# Designing a minibinder against an archaeal endonuclease

The target is an endonuclease from Archaea, or possibly one domain of it.

Target sequence: MAFFVYMLRCSDGSLYTGYTSDLRRRLEEHKNGRGSRYVRSRLPVYLVHVEGFTRRKDAMKREREIKKLSRKQKKRLAGS

Starting binder sequence: MKSFGNGLLLDFPTKQLKLIIKGVLNMLKRNKKEKPEDYKEHKEEFDKLYDELKDFLENKEDLSKKDKKEITKILEKIVKKMEEIDAKN

Predicted complex (target, then binder):
Amino acid sequence: MAFFVYMLRCSDGSLYTGYTSDLRRRLEEHKNGRGSRYVRSRLPVYLVHVEGFTRRKDAMKREREIKKLSRKQKKRLAGS
Amino acid sequence: MKSFGNGLLLDFPTKQLKLIIKGVLNMLKRNKKEKPEDYKEHKEEFDKLYDELKDFLENKEDLSKKDKKEITKILEKIVKKMEEIDAKN
């Protein structure tokens, strides 16, 4: 089972980071207002970054790393 | 395909699907560096699948429904093989 760390650009220009084992389902949840409270209040959202992992622990570690980045550093990821 | 849900990636616009392709290809690149001997045994298969995805990324500005179905199958093959290799310890 693969795991994905992803970033969404929100309507206020902010960047949301999450991880999931089912990228399609999770993105649909966010878009339909069934995701996190942060994203629900900032619709519409757009996928801007994806990183894949074969192990959950690596995805969880990477999600934490990305969440600690500055806004400028997150914007660089979203541009890649 | 479990990693991409039950359906095909048909609901993604071209730009977002290309982000997913890049995310999987980066995963493959990283895993090859971490386990070079394990991946060497499957080099021909991975090279073929890699080249097919790169062709979609580089040579198709827009992706048809048929393209998206093919891309989904290729992504499923790559991810499944990487999971099998990772499970070997």

All structures and binding effects here are model predictions, so experiments might show something different.

## Helix 1 and the target's strands

What do Gln16Glu and Leu19Ile, both in the binder's helix 1, do to the starting design?

Result: Predicted affinity increases, and this variant becomes the incumbent, the design on which further mutations are made. Gln16 simply rests against target Leu47. Glu16 keeps that contact, hydrogen-bonds to the Leu47 backbone and forms a salt bridge with target Lys31. Ile19 extends the leucine's packing from target Leu47 and Val48 to His49 and Val50. Both charge pairing and broader packing may help, though other contacts also rearrange.

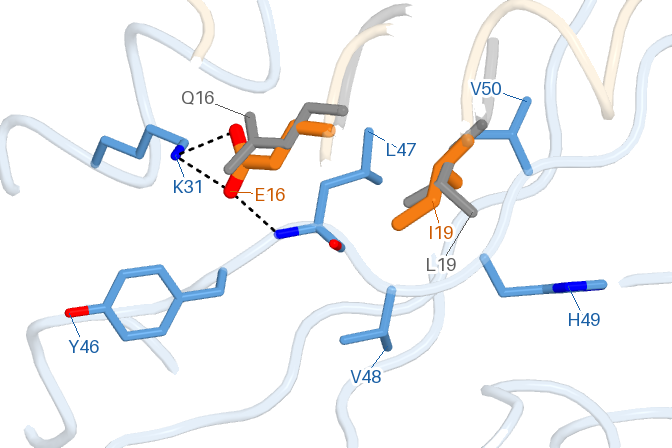
Gln16Glu and Leu19Ile near target Lys31 and Leu47 to Val50, with old side chains gray, new ones orange and target residues blue. In every panel, a dashed line is a polar contact in that particular model; some don't hold up in repeat predictions, and the text doesn't count them.

How does the binder fare with Val24Ile and Arg30Phe, farther along helix 1?

Result: It ranks worse than the incumbent. Ile24 makes fuller contact with target Phe4, but Phe30 gives up the arginine's hydrogen bond to the target Gly52 backbone and its contact with Phe53. A phenyl ring cannot donate that bond, a loss that may outweigh the added packing.

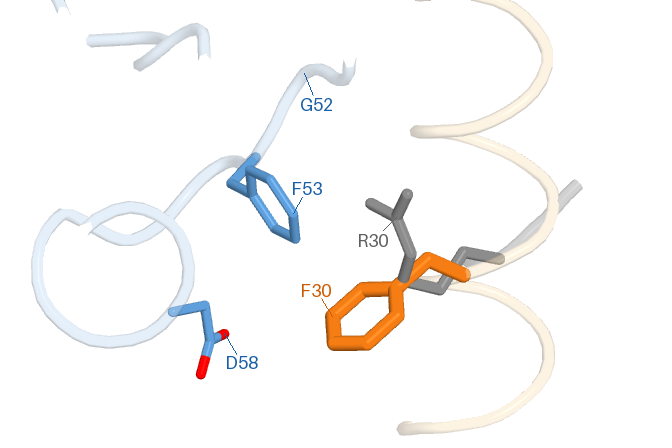
Arg30Phe beside target Gly52, Phe53 and Asp58.

## The binder's N-terminal loop and its surroundings

What follows from Ser3Ala in the binder's N-terminal loop and Met82Ile in helix 3?

Result: The pair is computed to be favorable and is carried forward. Ser3 lies against target Phe4 and shares a backbone hydrogen bond with target Leu23, whereas Ala3 only grazes the surface. Ile82 likewise has less contact with target Thr54 than the methionine. These contacts do not explain the gain.

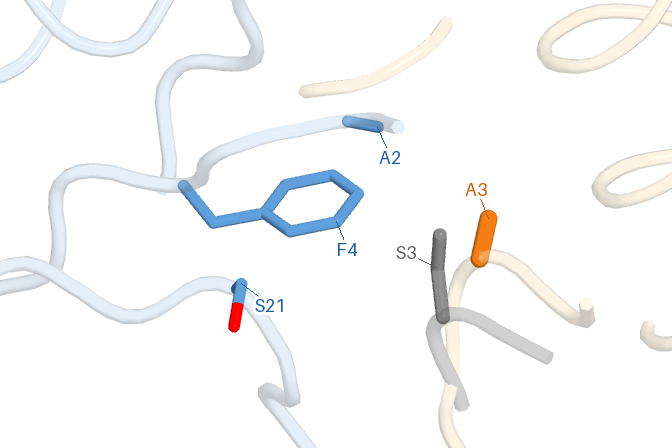
Ser3Ala near target Ala2, Phe4 and Ser21.

What happens when the binder's loop takes Phe4Val and Gly7Phe?

Result: Predicted affinity is essentially unchanged, so the incumbent stays. Binder Val4 loses the contact with target Phe4, while the new Phe7 picks it up. One aromatic ring may be standing in for the other.

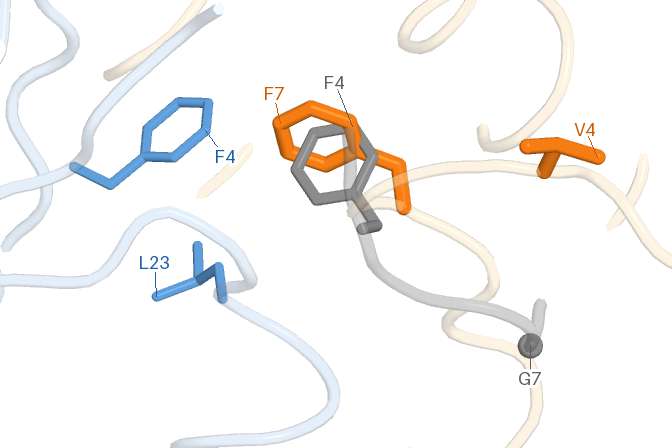
Phe4Val and Gly7Phe near target Phe4 and Leu23, with the old binder overlaid on the new pose.

How do Phe4Ser and Leu9His in the same loop compare with the incumbent?

Result: The variant is a poorer predicted binder. Binder Ser4 has no lasting contact with target Phe4, and His9 only brushes target Arg24, against which Leu9 rests. Both mutations trade hydrophobic surface for polar groups, plausibly loosening the loop's hold.

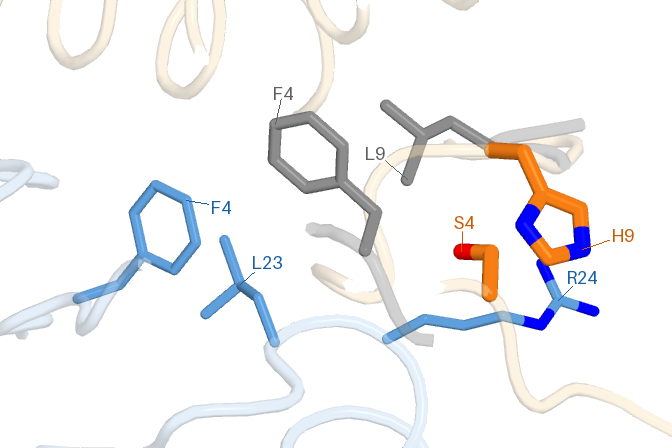
Phe4Ser and Leu9His near target Phe4, Leu23 and Arg24.

What is the effect of Leu8Ala in the binder's loop with Ile20Tyr in helix 1?

Result: Predicted affinity decreases. Ala8 gains contact with target Arg24, while Tyr20 keeps target Leu23 but exchanges Leu47 for Phe4. The binder's own Phe4 loses its contact with that target ring, suggesting that the bulky tyrosine competes for the space.

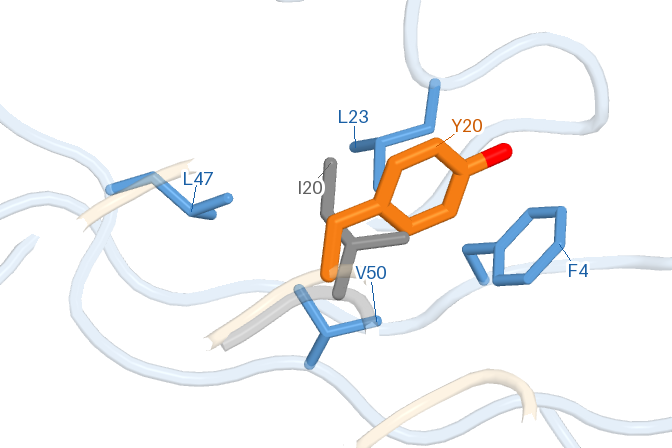
Ile20Tyr among target Phe4, Leu23, Leu47 and Val50.

## Polar contacts and hydrophobic patches across the interface

What comes of Glu16Gln in the binder's helix 1 and Glu83Lys in helix 3?

Result: The combination is computed to be unfavorable. Gln16 still touches target Leu47 but loses the backbone hydrogen bond there and the Lys31 salt bridge. Lys83 lies against target Met1 and Thr54 without the glutamate's hydrogen bonds to the Met1 and Ala2 backbone. Losing either carboxylate could account for the decline.

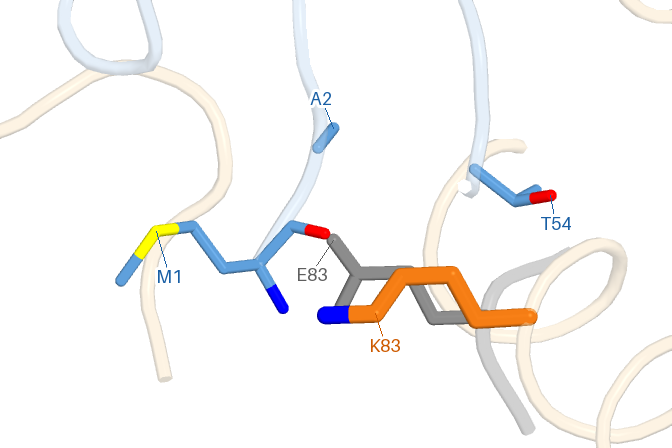
Glu83Lys beside target Met1, Ala2 and Thr54.

How does the binder respond to Phe12Leu in the loop and Lys66Glu in helix 3?

Result: Predicted affinity decreases sharply. Phe12 sits against Arg24 and Leu27 on a target helix, while the smaller Leu12 hardly reaches Leu27. The binder shifts position, and its Glu83 loses hold of the target's N-terminus. Position 66 has no stable target contact in either form, so the missing ring is the likelier cause, though the charge reversal could matter.

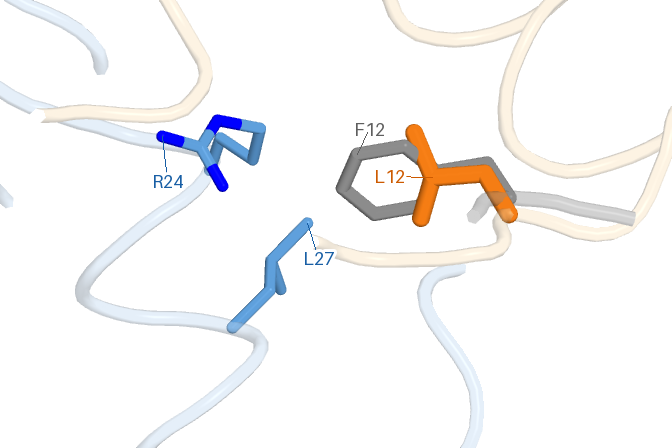
Phe12Leu beside target Arg24 and Leu27.

Where do Arg30Leu in helix 1 and Asp86Tyr in helix 3 leave the binder?

Result: It ranks worse. Leu30 still contacts target Phe53, and Tyr86 target Thr54, but the former side chains' hydrogen bonds to the Gly52 backbone and to Thr54 disappear. A new backbone bond between binder Gly23 and target Gly52 apparently does not make up for them.

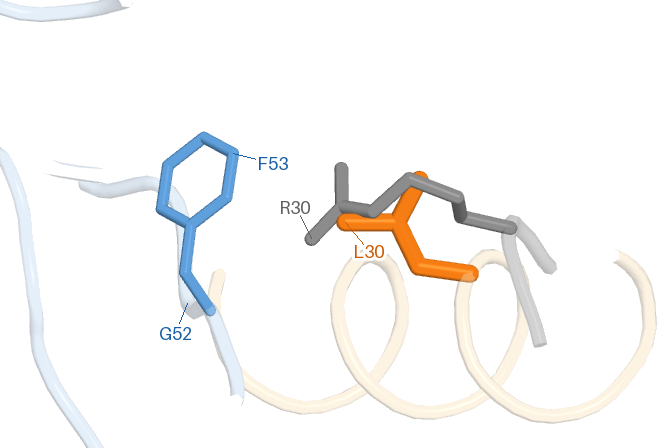
Arg30Leu beside target Gly52 and Phe53.

What do Gly7Leu in the binder's loop and Met27Tyr in helix 1 bring?

Result: The variant is a far poorer predicted binder. Leu7, like the glycine, only skims target Arg24. Tyr27 keeps target Gly52 but trades Phe53 for Met1, and the binder moves. Its Glu16 loses the hydrogen bond to target Leu47, Ile20 leaves that same leucine, and Arg30 parts from target Phe53. A rigid ring may fit poorly where flexible methionine lies.

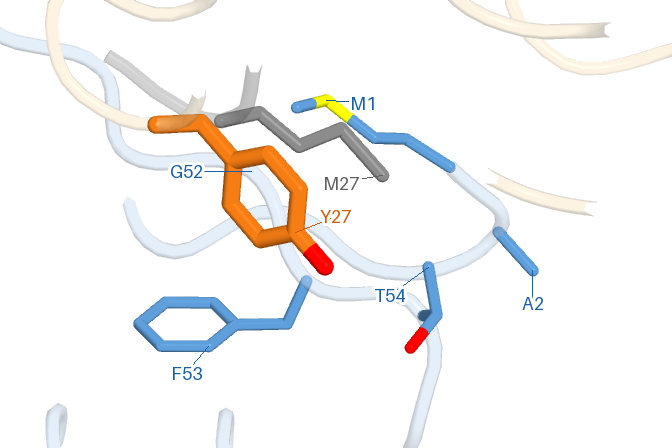
Met27Tyr near target Met1, Gly52, Phe53 and Thr54.

What happens with Leu8Gly in the binder's loop and Ile19Val in helix 1?

Result: The variant ranks better and becomes the incumbent. Val19 covers the same target stretch as isoleucine, Leu47 to Val50, and position 8 remains in marginal contact with target Arg24. The contacts offer no clear explanation, although a snugger valine or a more flexible loop is conceivable.

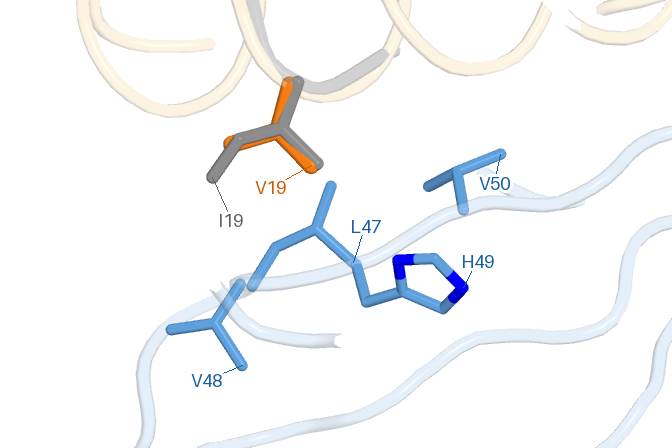
Ile19Val against target Leu47, Val48, His49 and Val50.

How do Glu16Arg in helix 1 and Glu83Asp in helix 3 affect the binder?

Result: They are computed to be strongly unfavorable. The binder cannot be placed reliably, so its new contacts are unknown. Arginine would bring a positive charge toward target Lys31, and the shorter aspartate might not reach the backbone of target Met1 and Ala2.

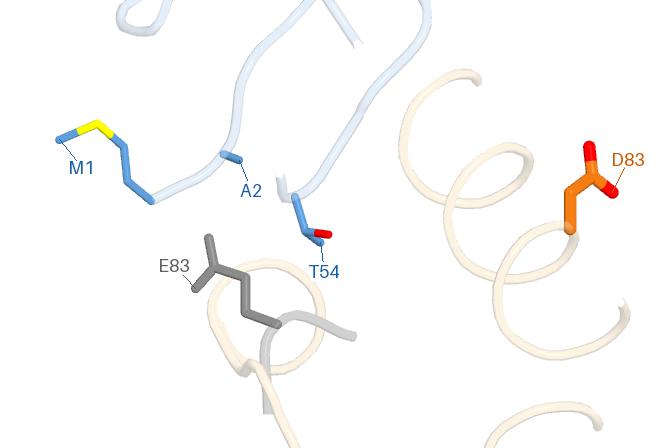
Glu83Asp near target Met1, Ala2 and Thr54, with the variant overlaid on the earlier design's pose.

What about Val19Phe and Ile20Ser, neighbors in the binder's helix 1?

Result: Predicted affinity decreases greatly, and no trustworthy binding arrangement emerges. In the incumbent, these residues cover target Leu23 and Leu47 to Val50. Phenylalanine may crowd the strand, while serine would offer little to the target's leucines.

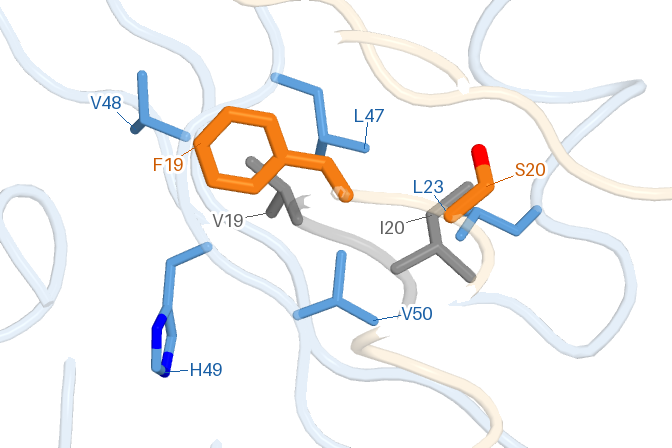
Val19Phe and Ile20Ser near target Leu23 and Leu47 to Val50, with the variant overlaid on the earlier design's pose.

## Around target Lys31 and Leu47

What is the outcome of Ala3Ile in the binder's loop with Glu16Asn in helix 1?

Result: The variant ranks far worse. Position 3 stays at the fringe of the interface. Asn16 touches target Leu47 but forms neither the backbone hydrogen bond nor the Lys31 salt bridge, probably because it is both shorter than glutamate and uncharged.

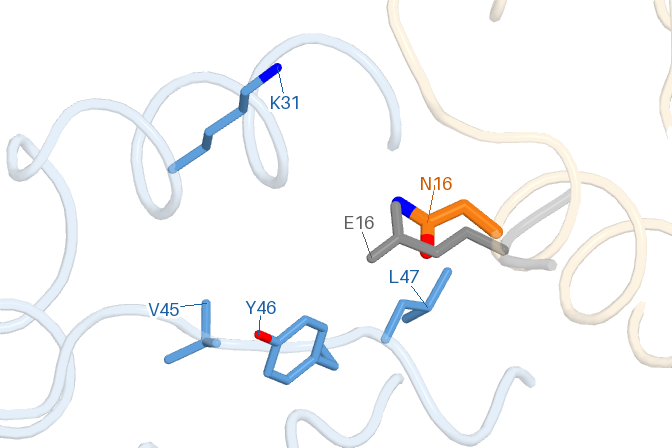
Glu16Asn near target Lys31, Tyr46 and Leu47.

How does Glu16Gln fare alongside Gly23Ala, also in the binder's helix 1?

Result: Predicted affinity decreases. The methyl group of Ala23 adds contact with target Val50, but Gln16 again lacks the polar links to target Lys31 and Leu47. Glutamine matches glutamate in length, which suggests that the carboxylate matters beyond reach alone.

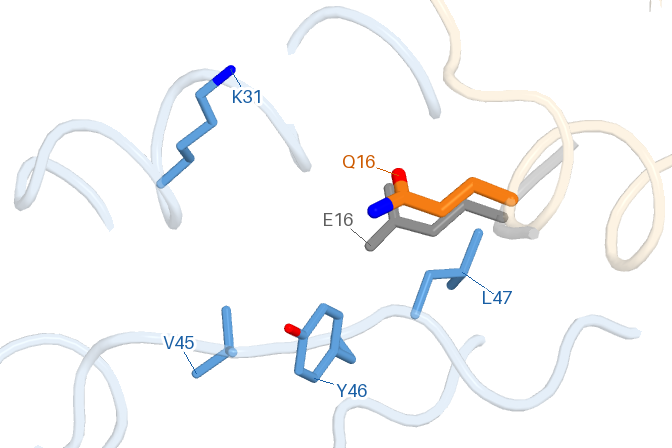
Glu16Gln near target Lys31, Tyr46 and Leu47.

What changes with Asp11Glu in the binder's loop and Glu16Leu in helix 1?

Result: This is a much poorer predicted binder. The longer Glu11 forms a salt bridge with target Arg24, while Leu16 retains only nonpolar contact with target Leu47. The new ion pair seems unable to replace the lost bonds to Lys31 and the strand's backbone.

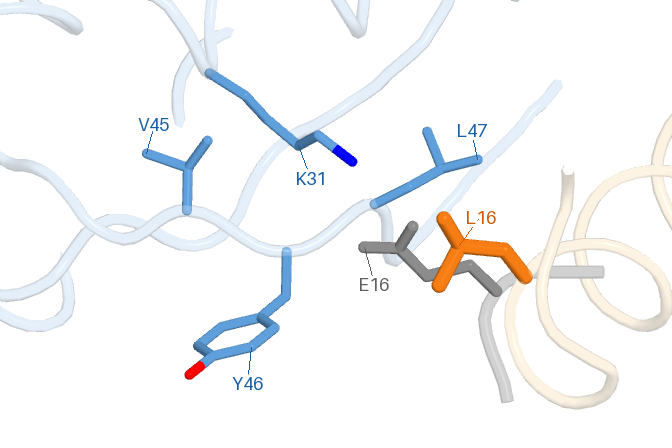
Glu16Leu near target Lys31, Tyr46 and Leu47.

## Around target Phe4 and Arg24

What do Phe4Lys and Asn6Tyr do in the binder's loop?

Result: Predicted affinity decreases steeply. Binder Lys4 fails to hold target Phe4, and Tyr6 makes only glancing contacts, without the hydrogen bond from the Asn6 backbone to target Arg24. Binder Asp86 also loses its packing against target Thr54. The loop may need both its ring and its backbone geometry.

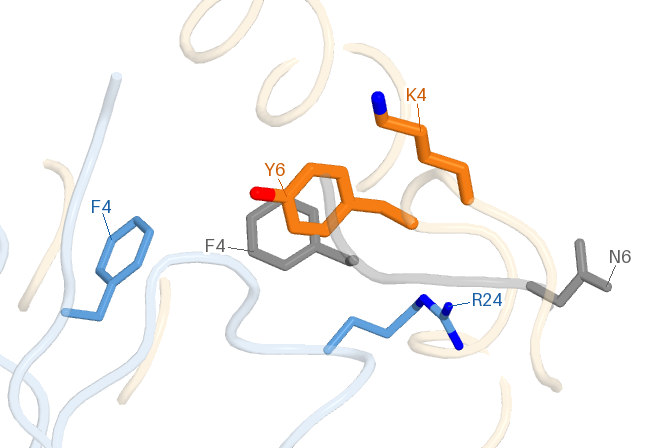
Phe4Lys and Asn6Tyr near target Phe4 and Arg24, with the old binder overlaid on the new pose.

How does that loop respond to Phe4Ile and Gly8Met?

Result: The pair is computed to be highly unfavorable. Binder Ile4 still meets target Phe4, and Met8 gains contact with target Arg24, although Glu83 loses its hydrogen bond to target Met1. The contacts hardly explain so large a drop; a branched side chain may imitate a flat ring poorly, or the loop may prefer glycine.

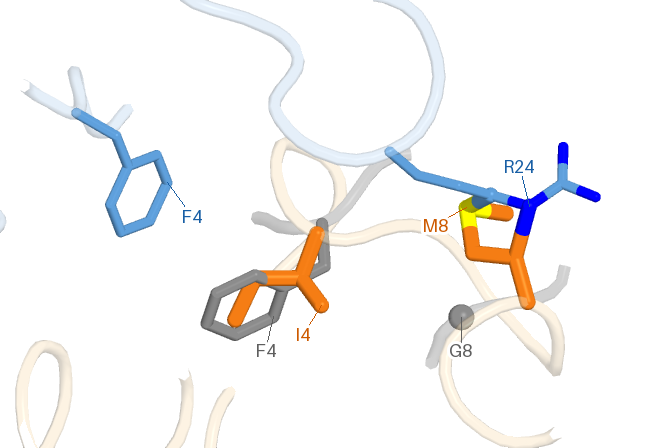
Phe4Ile and Gly8Met near target Phe4 and Arg24.

What follows from Phe12Trp in the binder's loop and Met27Leu in helix 1?

Result: The variant ranks worse. Trp12 keeps contact with target Arg24 and Leu27, as does the binder's new leucine with target Gly52 and Phe53. The binder's Gly8 backbone gains a hydrogen bond to Arg24, but its Asp11 comes close to target Glu28. Repulsion between these acids, or a subtly poorer fit, may be responsible.

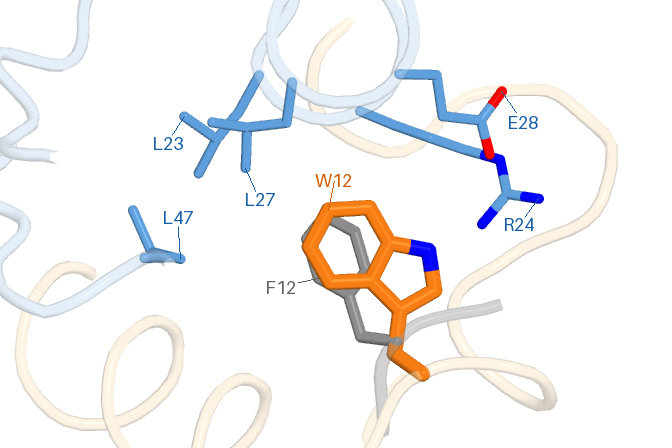
Phe12Trp near target Leu23, Arg24, Leu27 and Glu28.

## The whole interface

The best design is the incumbent carrying Ser3Ala, Leu8Gly, Gln16Glu, Leu19Val and Met82Ile. It ranks far better than the start, and its interface is predicted with confidence.

Final binder sequence: MKAFGNGGLLDFPTKELKVIIKGVLNMLKRNKKEKPEDYKEHKEEFDKLYDELKDFLENKEDLSKKDKKEITKILEKIVKKIEEIDAKN

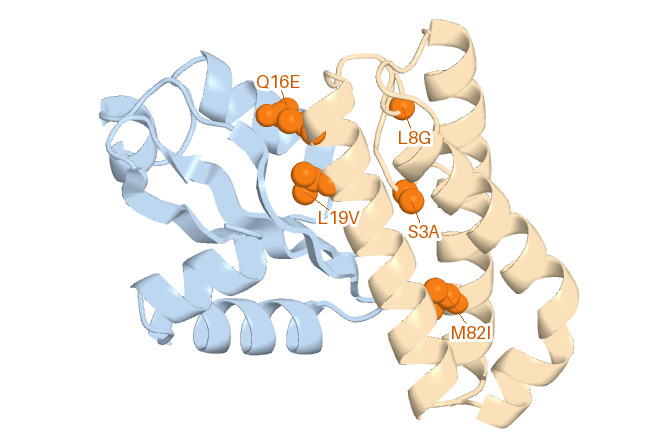
The final complex, with the target pale blue, the binder pale orange and side chains that differ from the start as orange spheres.

What does this target want from a binder?

Because the mutations come in pairs, preferences at single positions are inferences. The predictions most consistently favor glutamate at binder position 16, engaging target Lys31 and the Leu47 backbone. Nearby, they favor compact hydrophobic residues: Val19 along the target strand and Ile20 against target Leu23 and Leu47.

In the binder's loop, they favor Phe4 against the target's Phe4, Phe12 against target Arg24 and Leu27, and a backbone that lets Asn6 bond to Arg24. Along target Gly52 to Thr54, they favor the binder's flexible Met27 and hydrogen-bonding Arg30 and Asp86, with Glu83 holding the target's N-terminal backbone.

The predictions argue against neutral or positive residues at binder position 16, bulky rings at 19, 20 or 27, and removing a loop phenylalanine without supplying another. They also disfavor trading the hydrogen bonds at 30, 83 and 86 for packing alone.